The target is a PqqD family chaperone of lasso peptide biosynthesis from Pseudomonas: MSEITLSTHLSRVPDLIATEMDGDLVMMSIEKGQYFGIGGIGSRVWTLLETPMSIADLARIILQEYEVDEVTCQADLLTFAQDLLDHGVVRAS

The starting binder is a nanobody: DVQLQASGGGSVQAGGSLRLSCVASQNILILNTMGWYRQVPGSQRERVALIDYDRPEYAGSVEGRFTISRDNAKNSIYLQMNNLKPEDSAVYYCRAVASRIYWGQGTQVTVSS

Modelled complex:
Amino acid sequence: MSEITLSTHLSRVPDLIATEMDGDLVMMSIEKGQYFGIGGIGSRVWTLLETPMSIADLARIILQEYEVDEVTCQADLLTFAQDLLDHGVVRAS
Amino acid sequence: DVQLQASGGGSVQAGGSLRLSCVASQNILILNTMGWYRQVPGSQRERVALIDYDRPEYAGSVEGRFTISRDNAKNSIYLQMNNLKPEDSAVYYCRAVASRIYWGQGTQVTVSS
């Protein structure tokens, strides 16, 4: 397991199945056979990942769009990125 | 792994107010969405309100009467329900979207005419 940092780049894995449920995005990794639910700021992060981005750049955009503390935003994005990695919906580089 | 506990339901007369609370057992990330749904027996659950960090969205039937709020430090959301109507009677459920979708135990709201 590689350690991720703010400089880590994330990209979507191909061939995800996604559907909307009650206003939230639900994805399934065919490879892992697990569901992952995304809503709110998480959905905005997913939209931004249409192109590969560093966690630092994701945080910068979220900080511009939401009134959130920088330390909290960065810490939560690192945790969220790890969740995405663990569920097989993104790759890190 | 996340437990949601809803409270604050009860019986009130039409025009009255209630405040619902929902607390999560673990820290909820700012990237996670929370909200309130309600269900009348024999019907599907319907969305009442969502909150994306600090940005609320409401069903048209409750807009202007209900206010959702979120306290990230307490891992909680609230629903202030004003000017209640008999058609607001339902079991109200708290919902969180994290790595999975989590539901709380319902809390009954009963509004008598």

The site combines a strand edge around target Gly37 with a helical surface containing Ile41, Leu77 and Phe80. The binder's CDR3 loop lies along the strand, CDR1 meets the helices, and CDR2 reaches toward target Tyr66. Numbering is sequential along each chain, not an antibody scheme, and all mutations are the binder's. Every structure and change in binding here is computed rather than measured.

## Candidate 1: L31F+D54R+S99R

For binding to the target, this combination is predicted to be beneficial. In CDR1, Phe31 keeps leucine's contacts and also reaches target Val45 and Ile62, suggesting a better-filled hydrophobic pocket. D54R removes a negative charge near target Glu67, and binder Arg99 adds contacts with target Asp83 and His87. Any of these could help, despite a lost hydrogen bond from binder Tyr53. This becomes the current lead.

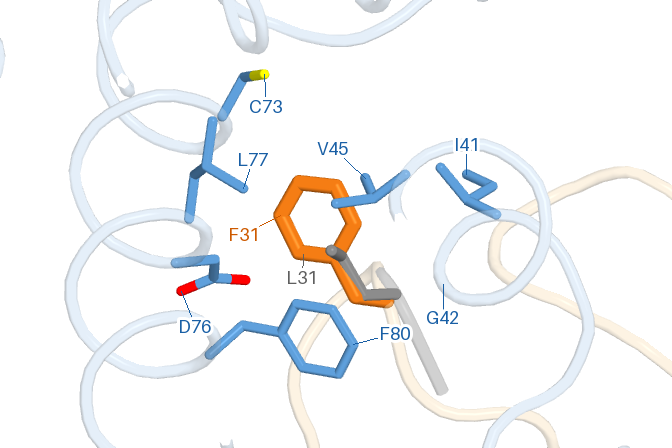
L31F, with the old side chain gray and the new orange, beside target Ile41, Val45 and Phe80 in blue. Dashes in these pictures mark polar contacts in a single prediction; some don't hold up in repeat predictions, and the text doesn't count them.

## Candidate 2: F31L+R54G+R55K

This variant is expected to bind much worse. It cannot be placed reliably, so its contacts are unknown. Shrinking binder Phe31 may leave the pocket underfilled, but two CDR2 residues change alongside it.

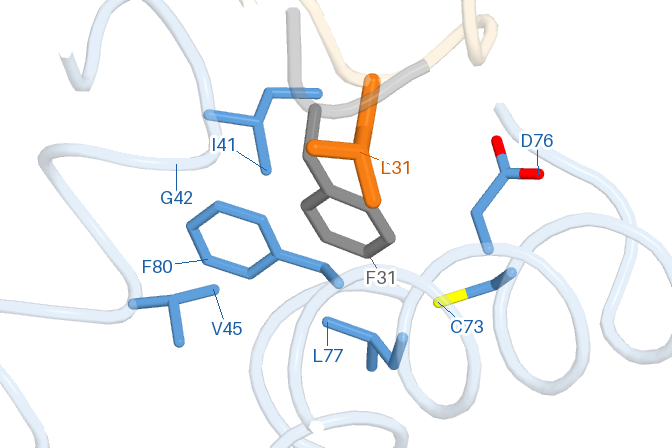
F31L beside target Ile41, Val45 and Phe80.

## Candidate 3: R100Q

Against the current lead, R100Q sharply lowers predicted affinity. Arg100 in CDR3 only grazes target Tyr35 and Gly37, yet the variant has no dependable binding geometry. The contacts do not explain this.

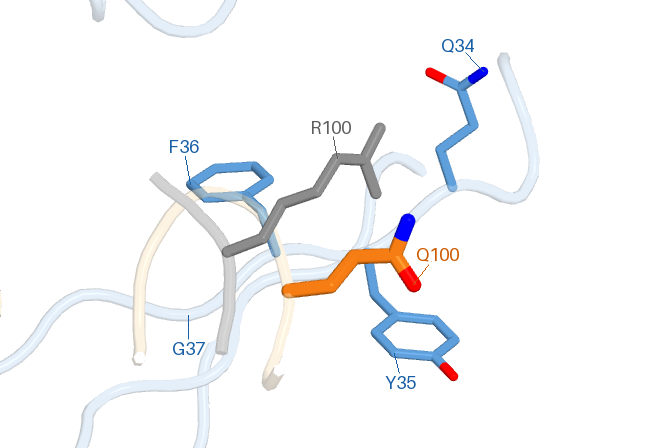
R100Q near target Tyr35 and Gly37.

## Candidate 4: T33L+R99S

With T33L+R99S, binding would probably improve, by prediction. Binder Leu33 still touches target Gly39 but lacks threonine's hydrogen bonds, while binder Ser99 gives up target Asp83 and His87. These losses offer no clear reason for the gain. Both mutations carry forward.

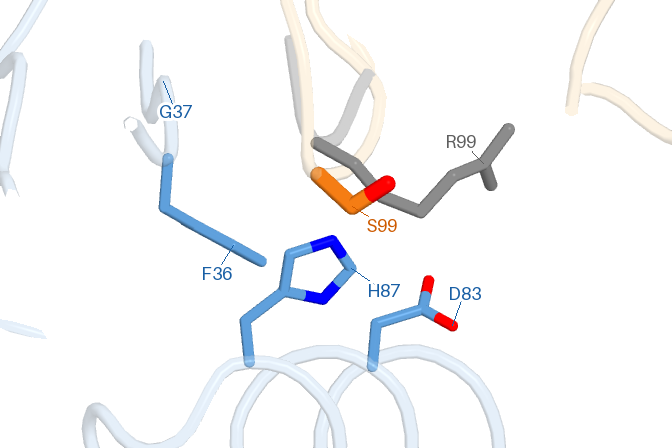
R99S beside target Phe36, Asp83 and His87.

## Candidate 5: I30E+L33I+S99I

For modelled binding, this trio is strongly detrimental, and no trustworthy complex emerges. Binder Ile30 rests against target Val68, Cys73 and Asp76, so a glutamate there might be repelled by the aspartate. The two new isoleucines could also contribute.

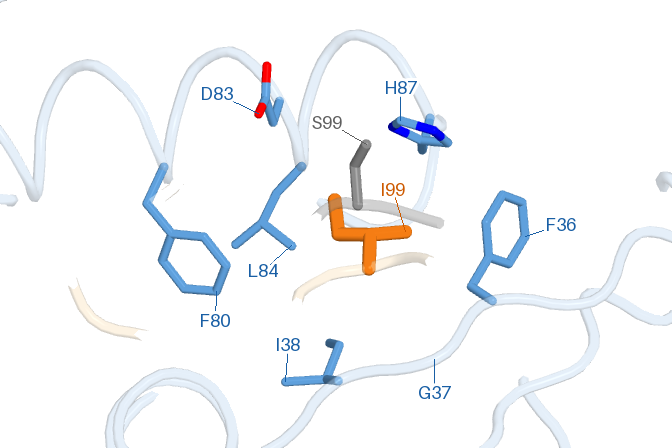
S99I near target Phe36, Ile38 and Leu84.

## Candidate 6: L29N+R95H+V97M

Here the prediction is much weaker binding, with the placement unresolved. In the current lead, binder Leu29 contacts target Phe80, binder Arg95 forms a salt bridge with target Asp24, and binder Val97 covers target Gly37 and Ile38. Losing both hydrophobic surface and a charge pair is a plausible cost.

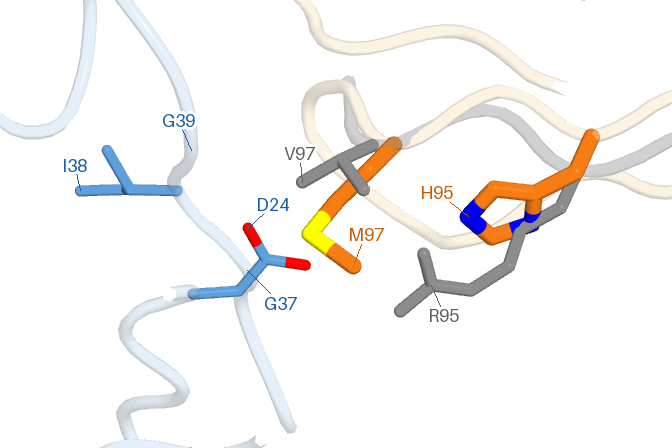
V97M+R95H near target Asp24, Gly37 and Ile38.

## Candidate 7: F31L+D52S

Relative to the current lead, F31L+D52S greatly reduces computed affinity. It shrinks the pocket residue and replaces binder Asp52, which hydrogen-bonds to the backbone of target Ile41. With no reliable structure, either could be responsible.

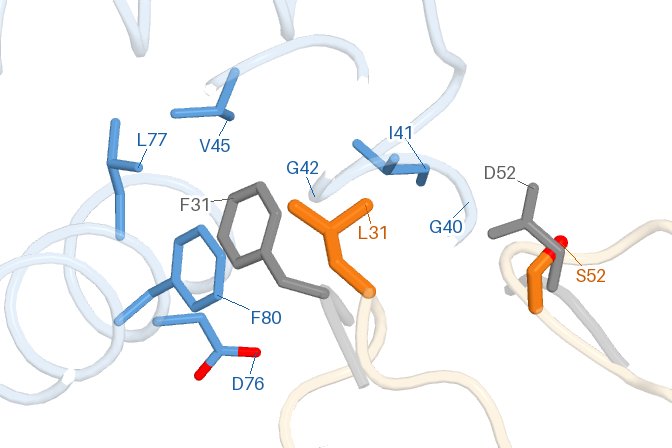
F31L+D52S, overlaid on the earlier pose, near target Gly40, Ile41 and Phe80.

## Candidate 8: D52G+R95K+I101W

These mutations would be expected to compromise binding severely, and the new contacts are uncertain. Glycine cannot make binder Asp52's side-chain hydrogen bond. Lysine keeps binder Arg95's charge but changes its geometry, and tryptophan adds bulk where binder Ile101 only brushes target Val26.

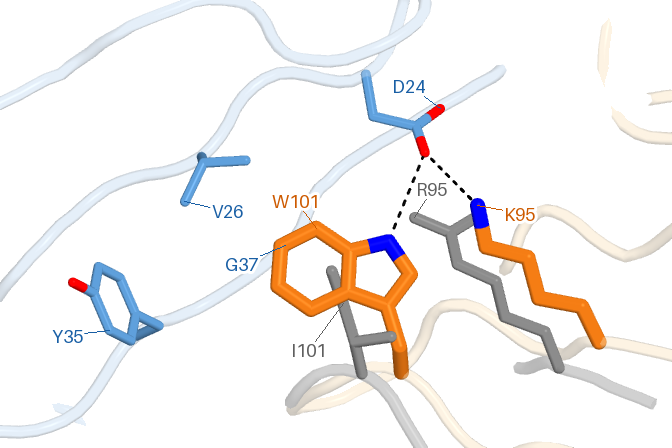
I101W+R95K near target Asp24, Val26 and Tyr35.

## Candidate 9: D52N+I101F

For predicted binding, D52N+I101F is detrimental. Binder Asn52 keeps the hydrogen bond to target Ile41, and binder Phe101 gains packing against target Asp24, Val26 and Gly37. More contact is not always better: removing the binder's negative charge, or screening target Asp24 from water, may outweigh it.

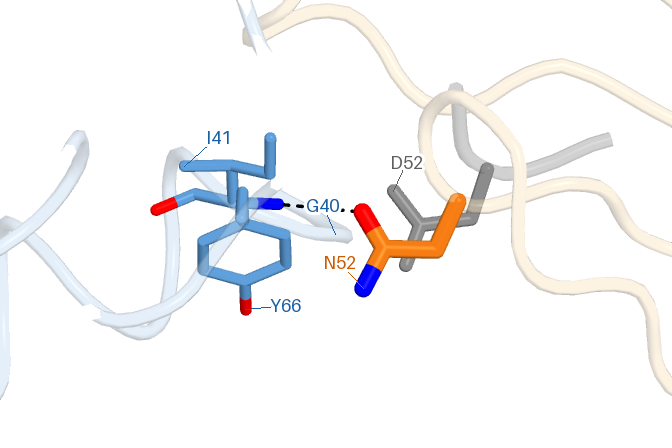
D52N beside target Gly40, Ile41 and Tyr66.

## Candidate 10: Y53F+R54G+S99G

This variant is modelled to bind worse. The binder shifts, bringing its Phe53 against target Leu77 and Phe80 while its Leu29 leaves the helix. Binder Gly99 keeps the strand hydrogen bond but loses target Phe36. The new packing apparently fails to repay these losses.

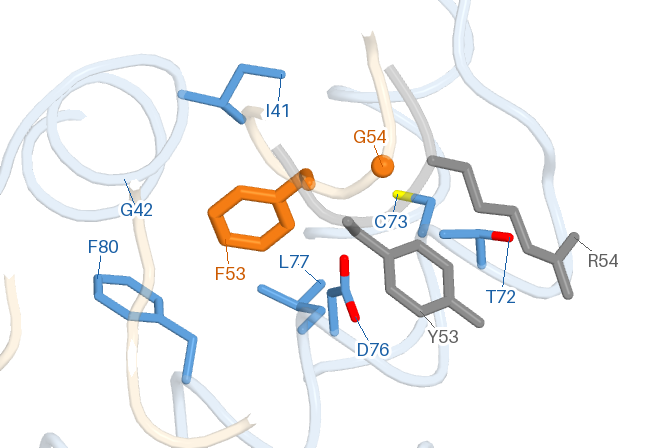
Y53F+R54G near target Ile41, Asp76 and Phe80, with the old binder overlaid on the new pose.

## Candidate 11: I30P

With the current lead as the baseline, I30P lowers predicted affinity. Binder Ile30 contacts target Val68, Cys73 and Asp76, with a backbone hydrogen bond to the last. Proline has no backbone NH and only skims target Thr72 and Asp76. That probably costs more than neighbouring binder Phe31 and Tyr53 recover through new hydrogen bonds.

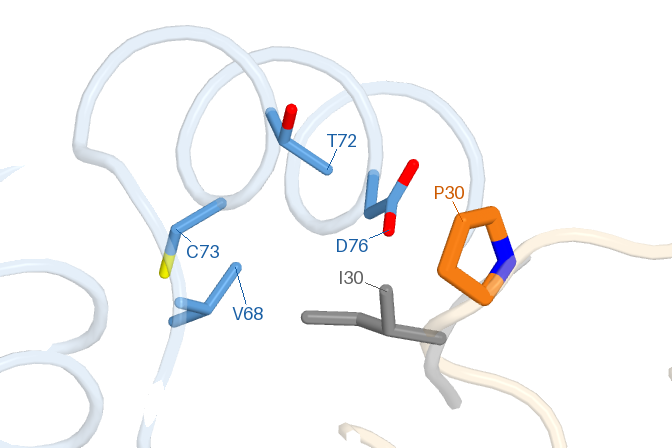
I30P near target Val68, Cys73 and Asp76.

## Candidate 12: R55K+S99L+R100Q

With this set, binding would be expected to improve. Binder Leu99 retains the backbone hydrogen bond to target Gly37 and reaches Ile38, Asp83, Leu84 and His87, a partly hydrophobic patch that plausibly suits leucine. Binder Lys55 and Gln100 make little contact, though no mutation is isolated here. All three enter the current lead, including R100Q, which fares so poorly alone.

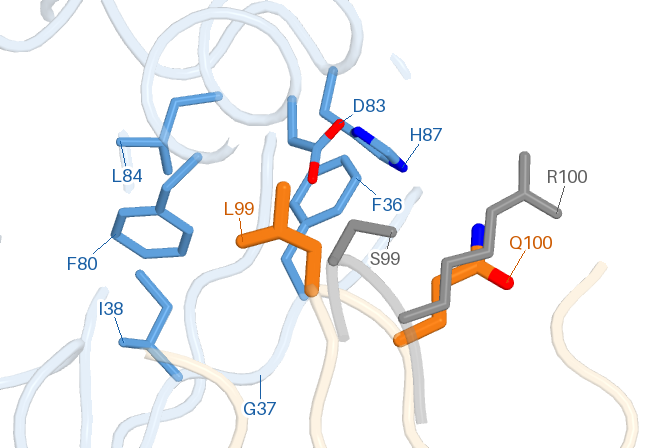
S99L+R100Q beside target Ile38, Leu84 and His87.

## Candidate 13: F31W

For computed binding, F31W is strongly detrimental. Binder Trp31 gains a hydrogen bond to the backbone of target Asp76 but loses Gly42, Val45 and Ile62. The larger ring seems unable to sit as deeply as phenylalanine.

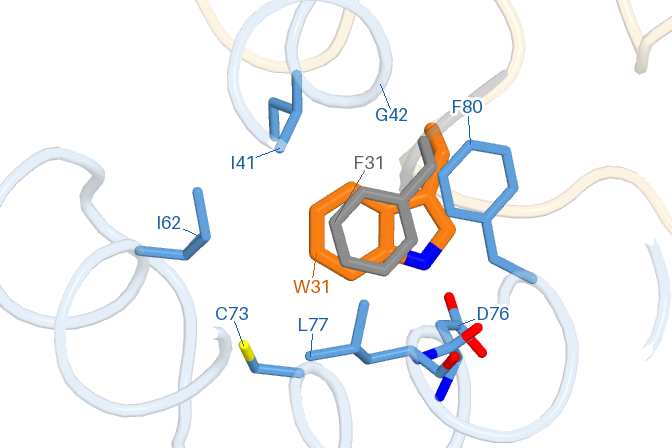
F31W among target Ile41, Ile62, Asp76 and Phe80.

## Candidate 14: I30H+L33T+D52W

The prediction for this variant is far worse binding, without a credible docked arrangement. Binder Thr33 is tolerated in earlier designs, so suspicion falls on histidine replacing binder Ile30, or on bulky tryptophan where binder Asp52 fits against target Gly40 and Ile41.

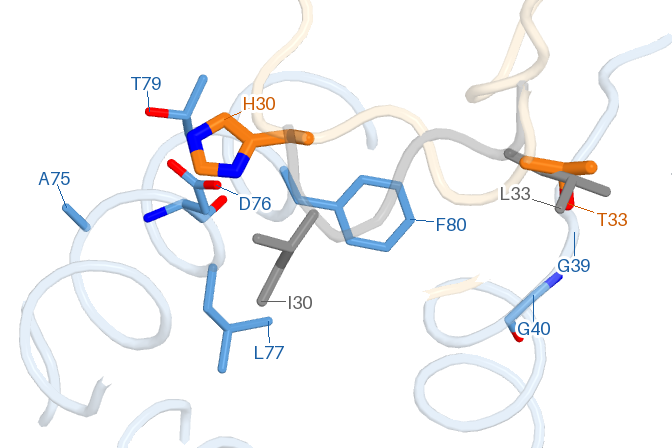
I30H+L33T, overlaid on the earlier pose, near target Gly39, Gly40 and Asp76.

## Candidate 15: D52S+R95N+L99N

Compared with the current lead, this combination reduces modelled affinity. Binder Ser52 preserves aspartate's contacts, but binder Asn95 loses the salt bridge to target Asp24, and binder Asn99 loses target Ile38, Asp83 and Leu84. The CDR3 losses are the likelier explanation.

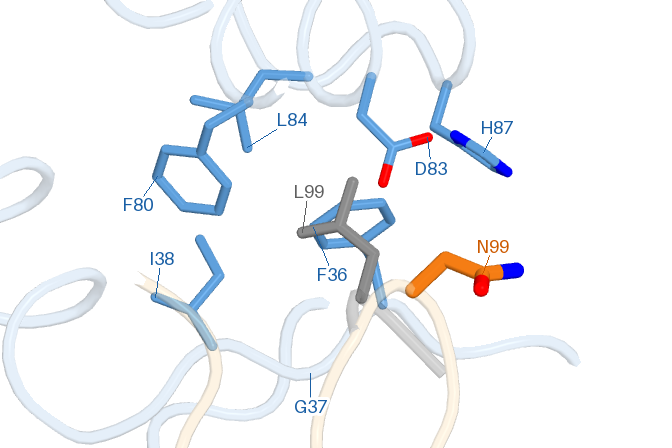
L99N beside target Phe36, Ile38 and His87.

## Candidate 16: I30P

Made on the present background, I30P is predicted to improve binding. Binder Pro30 again lacks isoleucine's hydrogen bond, but now rests against target Asp76. Binder Leu29 trades target Asp76 for Asp83, and binder Asp52 gains a hydrogen bond to target Tyr66. Only R55K+S99L+R100Q separates this from candidate 11, so those mutations may let the loops settle differently around proline. It becomes the current lead.

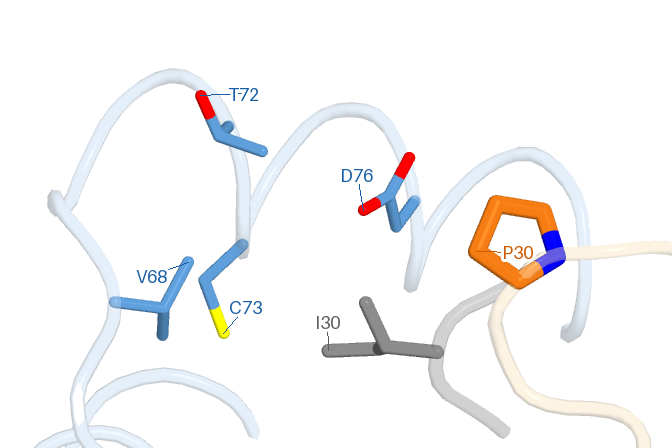
I30P beside target Val68, Thr72 and Asp76.

## Candidate 17: Y53F+R54P+K55D

For predicted binding, this CDR2 rewrite is highly detrimental and leaves the geometry undetermined. Phenylalanine lacks the hydroxyl with which binder Tyr53 can hydrogen-bond to target Asp76. Proline may also strain the loop, and aspartate adds negative charge near an already acidic stretch of the target.

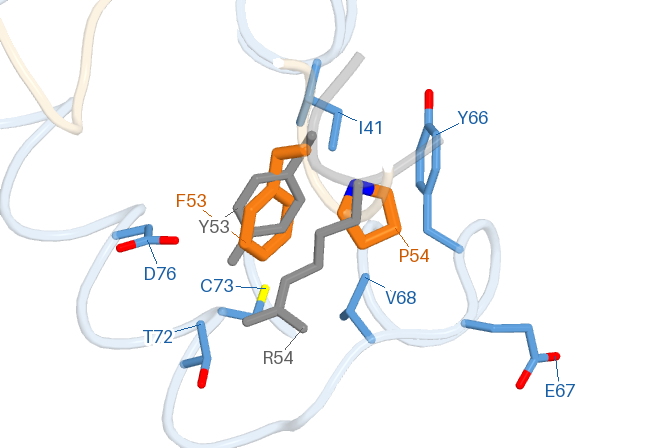
Y53F+R54P near target Tyr66, Val68 and Asp76.

## The final design

The best design is candidate 16, which carries I30P+L31F+T33L+D54R+R55K+S99L+R100Q. It has a confidently modelled interface and is predicted to bind far better than the start.

Its sequence is: DVQLQASGGGSVQAGGSLRLSCVASQNILPFNLMGWYRQVPGSQRERVALIDYRKPEYAGSVEGRFTISRDNAKNSIYLQMNNLKPEDSAVYYCRAVALQIYWGQGTQVTVSS

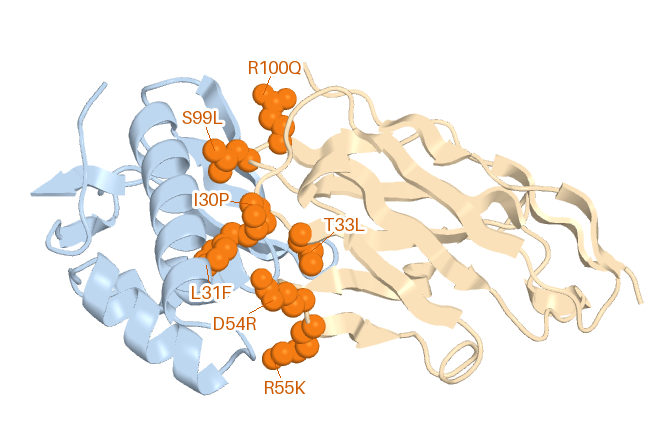
The final complex, with the target pale blue, the binder pale orange and side chains that differ from the start as orange spheres.

The predictions favor phenylalanine at binder position 31, in the pocket lined by target Ile41, Val45, Ile62, Leu77 and Phe80. Tryptophan does much worse there, as do both combinations that restore leucine. In CDR3, they favor Arg95 paired with target Asp24, Val97 against the strand, and a hydrophobic Leu99 whose backbone bonds to target Gly37. In CDR2, they favor keeping Asp52 and Tyr53 for hydrogen bonds to target Ile41, Tyr66 and Asp76. These CDR2 and CDR3 preferences rest on combined mutations, so they are less certain.

The predictions argue against oversizing the pocket residue, giving up the salt bridge and, more tentatively, adding acidic residues beside this acidic surface. Proline at binder position 30 and glutamine at 100 depend on their company, so judge each in the design that will carry it.